The target was a YgiT-type zinc finger protein from a Chloroflexota bacterium.

Target sequence: MNSEPTYPCPKCHAGVLRPRELTYFTRLGDELIAVPKFPAWVCDICGYVEYDERALSWLYTLLSPPMQHRPRRHPSPPSSPSRAPSKE

Starting minibinder sequence: PNRFLEMLRYLKEQGMTKEERERYYRENREEIFEMLVEMLKEEGFSDESLMRMLEEFLRRNLRKVFMRWADVVFNN

A model of the two together, with the target as the first chain:
């Protein structure tokens, strides 16, 4: 058994998300920063983009210093970046 | 707690101004980089290619990351 599930595009429902490296833009405090060679998934038909969730999680560990208030994850924050792939 | 946060709390206990924190960064750049990489590894990051990307990001933005973390620690 060597079949992997494909990731059908949730936007167009015709294409398949394929791995690519893109420049991801985000903020650090008040500054806009660019992260080149960021792993992403791009639809081969319509171009819809989902950024890699593991890469986002690791990046945001560096971008989001912990607060003293700590109930939001086990310990993790409940929110995700709005540009991150939706899990719906 | 990780070494990076312990260092920042120490700087806060010393009452460092923002200018003094920036000087501390300039004088300790390499150790600050290593502490942040250590923090990522302690969080369980194991993907070598992803770690290389994050290290490159960190090298390009080390001052910004340090100053942001310091600002958050000092303002808590």
């Amino acid at each position: 058994m060597n079949s992997e599930p494909t990731y059908p595009c949730p936007k167009c429902h015709a294409g398949v998300l394929r791995p690519r490296e893109l420049t991801y833009f985000t903020r650090l405090g008040d500054e806009l920063i660019a992260v080149p060679k960021f792993p992403a998934w791009v639809c081969d038909i319509c171009g819809y983009v989902e950024y890699d969730e593991r890469a986002l999680s690791w990046l945001y560990t560096l971008l989001s210093p912990p607060m003293q208030h700590r109930p939001r994850r086990h310990p993790s924050p409940p929110s995700s970046p709005s540009r991150a792939p939706s899990k719906e | 707690p990780n070494r990076f946060l312990e260092m920042l709390r120490y700087l806060k206990e010393q009452g460092m101004t923002k200018e003094e924190r920036e000087r501390y960064y300039r004088e300790n750049r390499e150790e600050i980089f290593e502490m942040l990489v250590e923090m990522l590894k302690e969080e369980g990051f194991s993907d070598e290619s992803l770690m290389r990307m994050l290290e490159e990001f960190l090298r390009r933005n080390l001052r910004k990351v340090f100053m942001r973390w310091a600002d958050v620690v000092f303002n808590n």

All structures and binding effects described here were predicted by computation rather than measured.

## Mutant 1: L50M and L58Y

The paired substitutions L50M and L58Y were predicted to diminish binding sharply. In the binder's third helix, L50 had rested against target P39, A55 and W58, and L58 against target L62. The mutant could not be placed reliably on the target, so its contacts were unknown. A bulky, polar tyrosine may have suited the site poorly, but neither substitution was tested alone. The starting design remained the incumbent, the best so far.

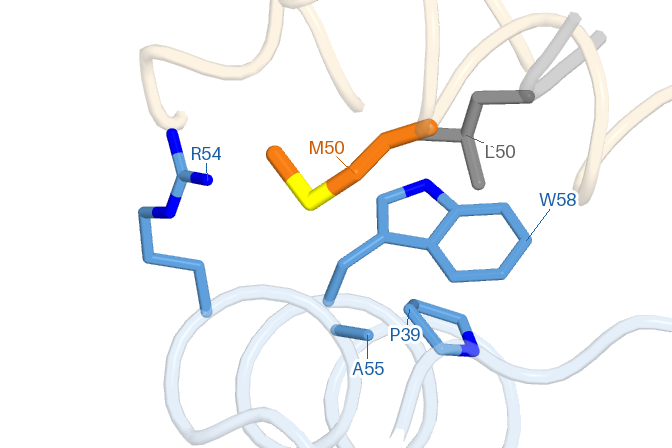
L50M with target P39, R54, A55 and W58, showing the old side chain in gray, the new in orange and target residues in blue. Each close-up shows one of several predicted models, with close polar atoms joined by dashes; the text counts only contacts that most of the models share.

## Mutant 2: R9Y and R68H

With R9Y and R68H, the binder was superior by the score. In its first helix, R9 had lacked a steady partner, whereas Y9 met target P71. In its third, R68 had touched target L28, G29 and P65, of which H68 kept only L28. The pose shifted, bringing binder L5 to target H69 and binder Y10 to target P77. Aromatic rings pair well with proline, which may have helped, but the credit could not be divided. Both substitutions were carried forward.

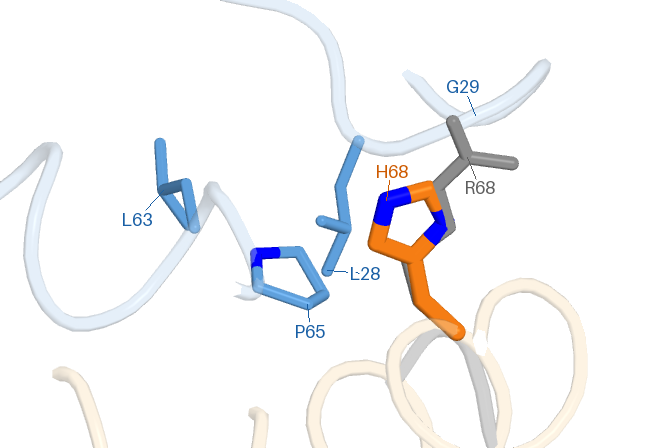
R68H with target L28, G29, L63 and P65, the old binder superimposed on the new pose.

## Mutant 3: L36F

L36F, in the second helix, was inferior to the incumbent by the score. Both side chains reached target L62, but the pose moved: binder L50 gained target R54, while binder L5 and Y10 lost target H69 and P77, respectively. The larger ring perhaps could not fit without displacing the binder.

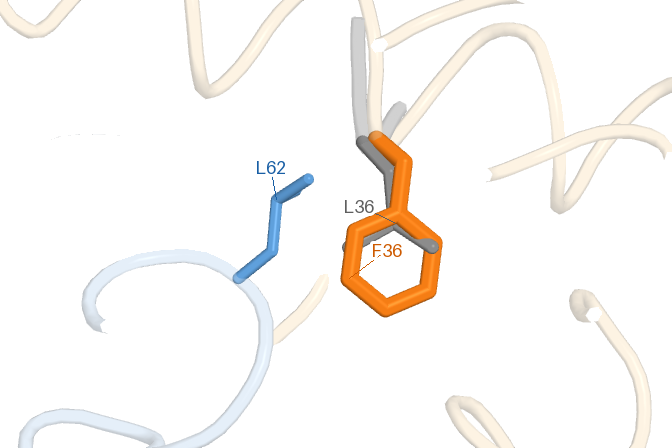
L36F beside target L62.

## Mutant 4: F45L

The loop substitution F45L was predicted to boost binding greatly and entered the incumbent. Leucine lay against target W58, as phenylalanine had. Binder L50 gained contact with W58 and left target P39, while the first helix lost target H69 and P77. A smaller but still hydrophobic side chain plausibly let the loop and third helix fit more closely around the tryptophan.

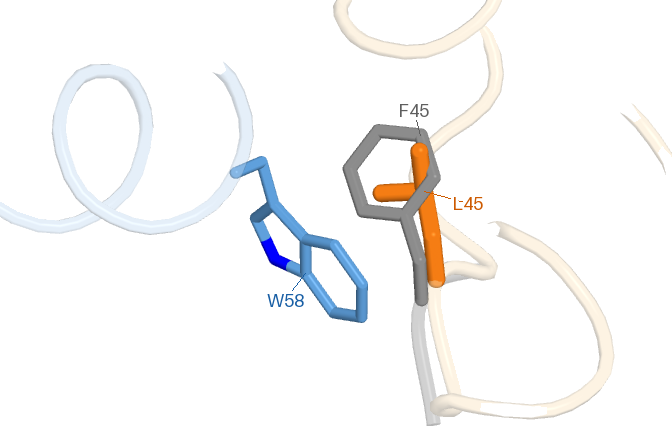
F45L beside target W58.

## Mutant 5: E6D

E6D left predicted binding essentially unchanged and was not kept. Binder E6 had made no steady target contact, and the shorter D6 only grazed target P71. Binder V65 also reached target L28, but these additions brought no evident advantage.

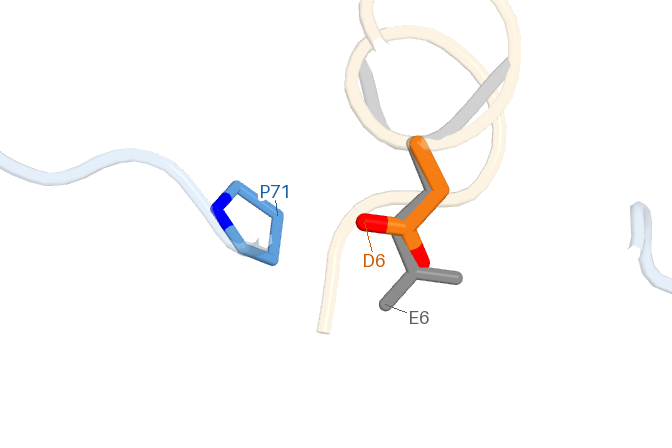
E6D with target P71, the old binder superimposed on the new pose.

## Mutant 6: M7L

The score did not distinguish M7L from the incumbent, which stood. Neither methionine nor leucine engaged the target consistently from this first-helix position, so one nonpolar residue apparently served as well as the other.

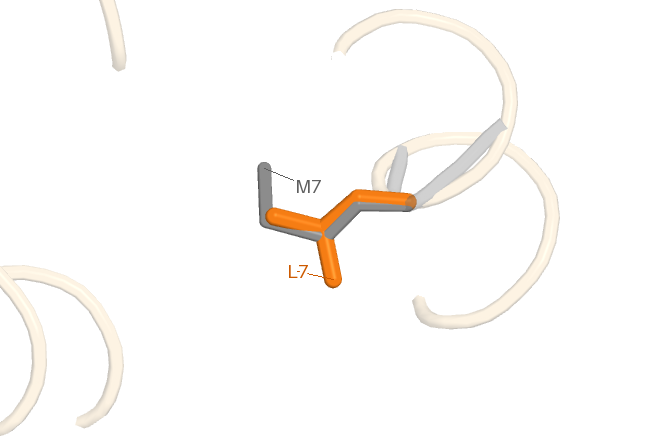
M7L, with no target residue near enough to draw.

## Mutant 7: E43L and L54V

Combining E43L with L54V gave a mutant far inferior by the score. Binder L43 still touched target W58, as the glutamate had. Binder L54, however, had nestled among target W58, L59 and L62, whereas V54 merely brushed W58 and L62. Binder L36 lost target L62, and binder L50 traded target W58 for R54. The shorter valine probably underfilled the hydrophobic center, although E43L may have shared the blame.

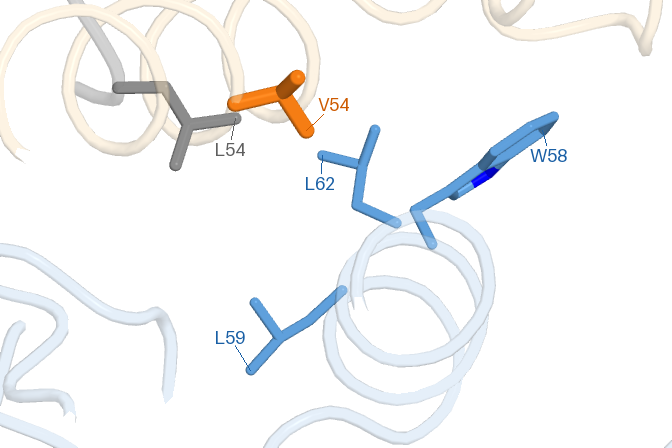
L54V with target W58, L59 and L62.

## Mutant 8: F4L

A boost in binding was predicted for F4L, and this mutant became the incumbent. Neither side chain held a steady target contact, so the effect was presumably indirect, perhaps through the seating of the first helix. Binder W69 gained target S64, and binder V73 gained target M67. In exchange, binder L40 left target T61, and binder L54 and W69 lost their packing against target L62.

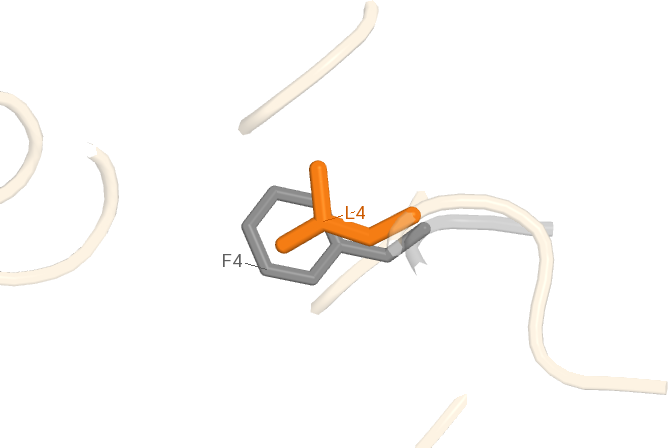
F4L, the old binder superimposed on the new pose, with no target residue near enough to draw.

## Mutant 9: E6Q and Y10W

Together, E6Q and Y10W were about level with the incumbent by the score, and neither was retained. Binder position 6 still had no regular partner. Binder Y10 had touched target P85, whereas W10 lay against target S76 and P77. One aromatic contact with the target's proline-rich tail seemed to have replaced another of similar worth.

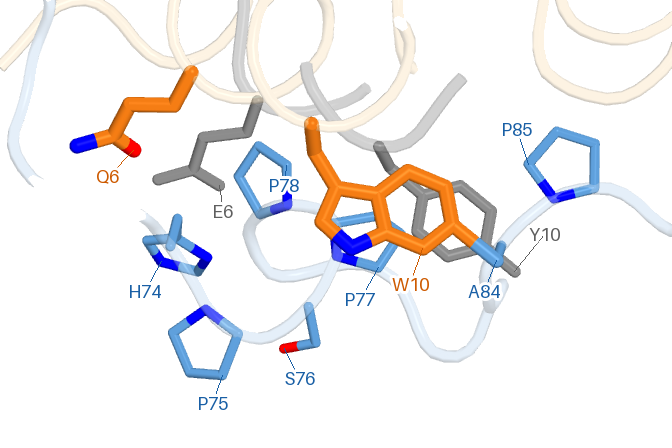
Y10W and E6Q with target residues including S76, P77 and P85.

## Mutant 10: L45A and K64F

L45A with K64F was predicted to diminish binding severely. Binder A45 still reached target W58, but offered it only a methyl group. Binder F64 touched target L28, E31 and I33, yet could not replace the salt bridge from K64 to target E31. Binder V73 also lost target M67. Thinner cover of the tryptophan and an unpaired carboxylate were both plausible costs, which this pair could not separate.

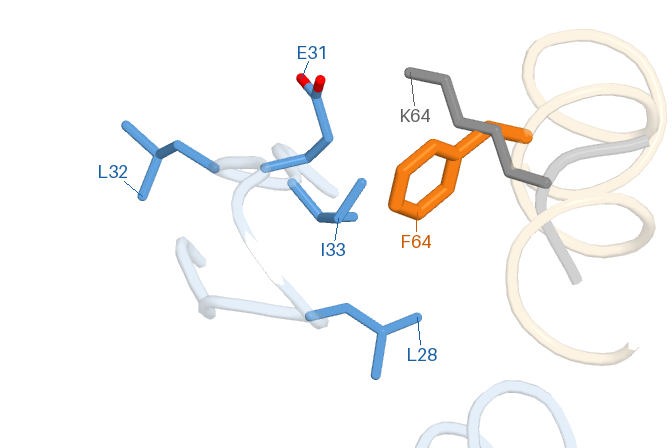
K64F with target L28, E31, L32 and I33.

## Mutant 11: Y24K and F57M

Predicted binding hardly moved with Y24K and F57M, so the incumbent stayed. Binder position 24 had no steady target contact in either form. Binder F57 had spanned target I33 and V35 on a strand and L59, L62 and L63 on a helix, while M57 retained only V35 and L62. New contacts from binder L54, R60 and N61 to target L62, P36 and I33, respectively, may have compensated.

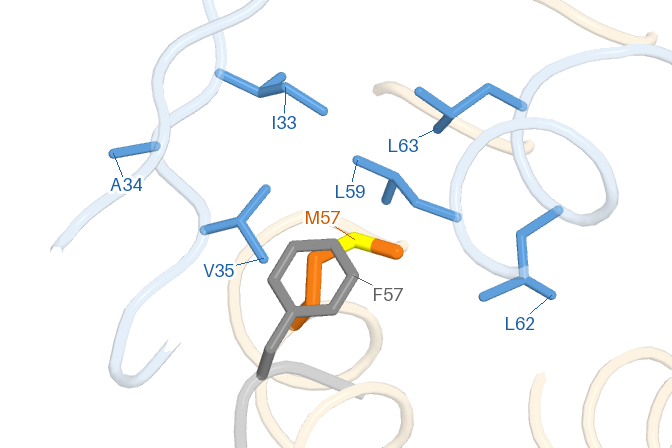
F57M with target I33, V35, L59, L62 and L63.

## Mutant 12: E43K and D47Y

The mutant bearing E43K and D47Y was neither clearly superior nor inferior by the score and was set aside. Binder K43 preserved the glutamate's contact with target W58 and added target T61. Binder Y47 remained against target R54 but gave up the salt bridge made by D47. Either that charge pair mattered little or the altered packing offset its loss.

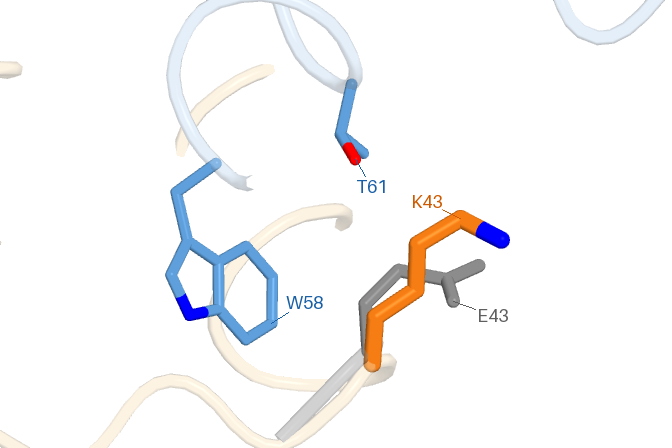
E43K with target W58 and T61.

## Mutant 13: L45D

L45D diminished predicted binding. Where leucine had covered target W58, aspartate made no lasting target contact. Binder L40 also lost the tryptophan, although binder M51 reached it and binder L50 gained target R54. A short, charged side chain that prefers water was probably a poor partner for the largely nonpolar indole ring.

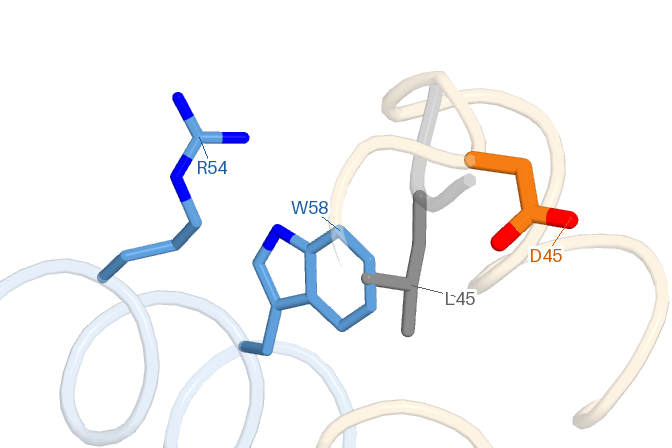
L45D with target R54 and W58.

## Mutant 14: E43Q and V72I

Introducing E43Q and V72I made no appreciable difference to the score, and the incumbent held. Binder Q43 stayed against target W58, and binder I72 touched target P65 and M67 just as valine had. The extra carbon of isoleucine found no new partner.

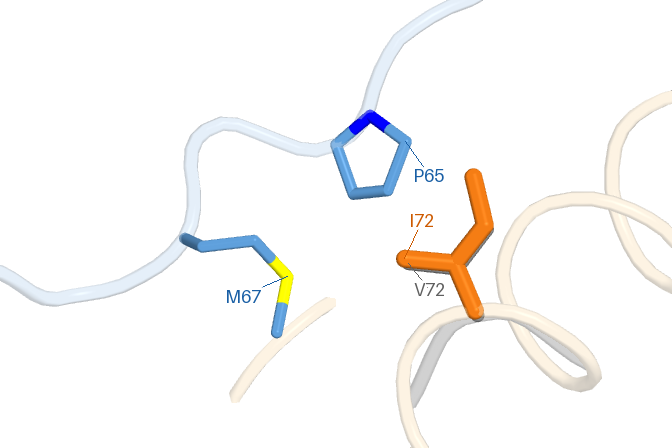
V72I with target P65 and M67.

## Mutant 15: F57M

On its own, F57M was predicted to bind about as well as the incumbent and was not adopted. Methionine again kept target V35 and L62 while giving up I33, L59 and L63, and binder L54, R60 and N61 made the same new contacts as in mutant 11. That rearrangement therefore did not require Y24K.

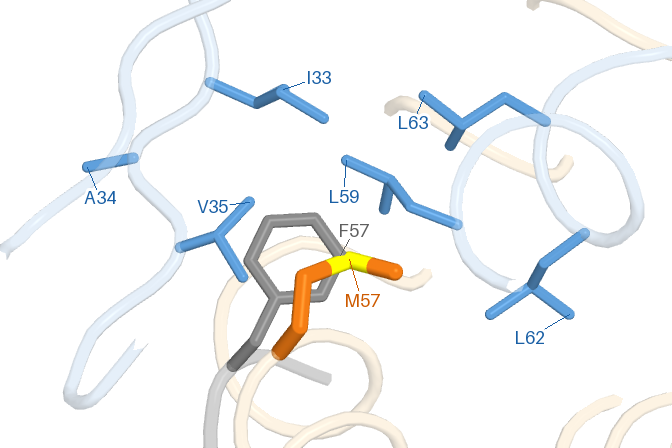
F57M amid target I33, A34, V35, L59, L62 and L63.

## Mutant 16: L45F and F57L

By the score, L45F with F57L was greatly inferior. Binder F45 still met target W58, but binder L57 kept only target V35 from the broad patch under F57. Binder L40 lost target L62, and binder L50 lost target W58. Reversing the favorable substitution of mutant 4 probably contributed, so the cost of leucine's reduced coverage at position 57 remained uncertain.

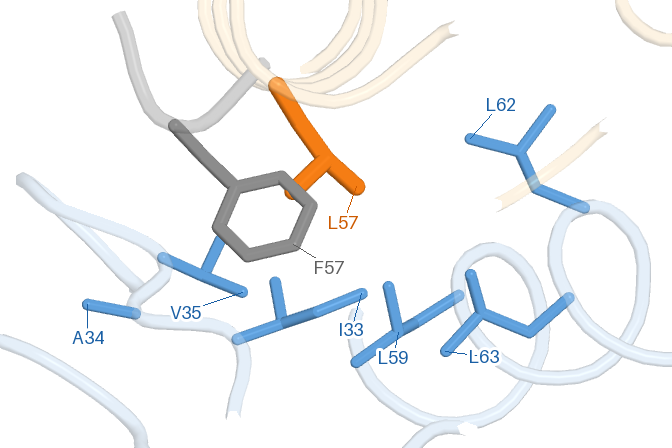
F57L with target I33, V35, L59, L62 and L63.

## Mutant 17: E43Q

E43Q alone was neutral for predicted binding, leaving the incumbent in place. Glutamine leaned on target W58 as glutamate had, suggesting that this contact depended more on their shared methylene groups than on charge.

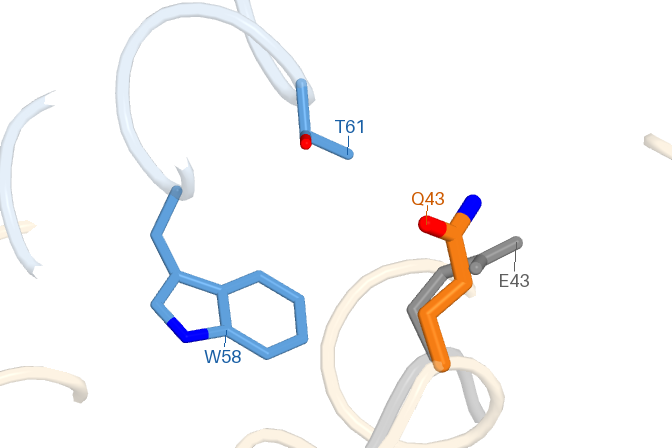
E43Q with target W58 and T61.

## Mutant 18: Y24E

Y24E roughly matched the incumbent by the score and was not taken up. Neither residue at this second-helix position had a steady target partner, which probably explained why an acid could replace an aromatic ring.

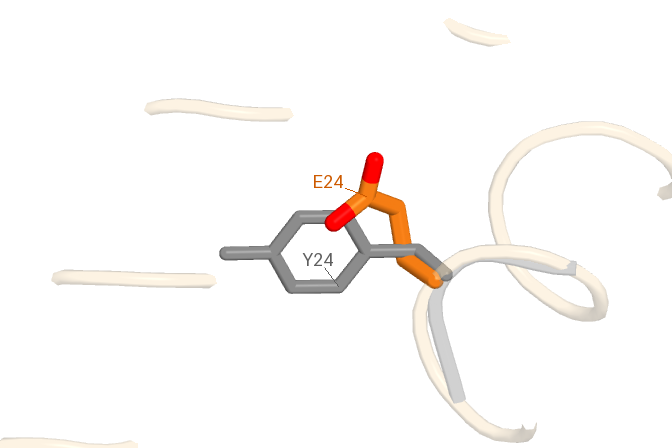
Y24E, the old binder superimposed on the new pose, with no target residue near enough to draw.

## What the predictions favored

The best design was mutant 8, which carried F4L, R9Y, F45L and R68H and was far superior to the start by the score. Its interface was predicted with confidence.

Final sequence: PNRLLEMLYYLKEQGMTKEERERYYRENREEIFEMLVEMLKEEGLSDESLMRMLEEFLRRNLRKVFMHWADVVFNN

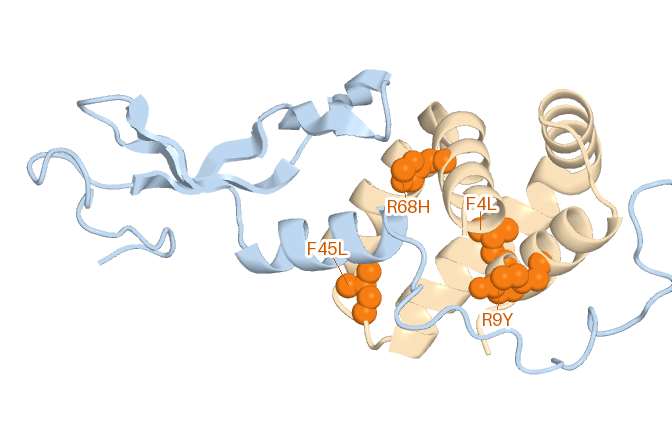
The final complex, with the target in pale blue, the binder in pale orange and side chains that differ from the start as orange spheres.

The predictions favored a closely fitted hydrophobic surface around target W58, L59 and L62, supplied by binder L36, M39, L40, L45, L50, L54 and L58. The clearest preference was for leucine at position 45, over both phenylalanine and aspartate. Leucine also surpassed phenylalanine at position 36 and, without direct contact, at position 4. Binder position 57 bridged the target's helix and strand and accepted phenylalanine or methionine.

Around this center, binder K64 and D47 formed salt bridges with target E31 and R54, though the latter bridge was lost without net cost in one double mutant. Binder W69 hydrogen-bonded to the backbone of target L62 and, with binder L5, V72 and V73, covered the target loop from S64 to M67. Binder H68 met target L28, but its benefit was seen only together with Y9, which had no steady contact in the final model. Binder position 43 needed no negative charge, and positions 6, 7, 10, 24 and 72 tolerated the substitutions tried.

The predictions argued against aromatic bulk at binder positions 36 and 45 and against aspartate at 45. L50M with L58Y, E43L with L54V, L45A with K64F, and L45F with F57L were all strongly disfavored as pairs, suggesting caution in reshaping the hydrophobic center or leaving target E31 without a positive partner.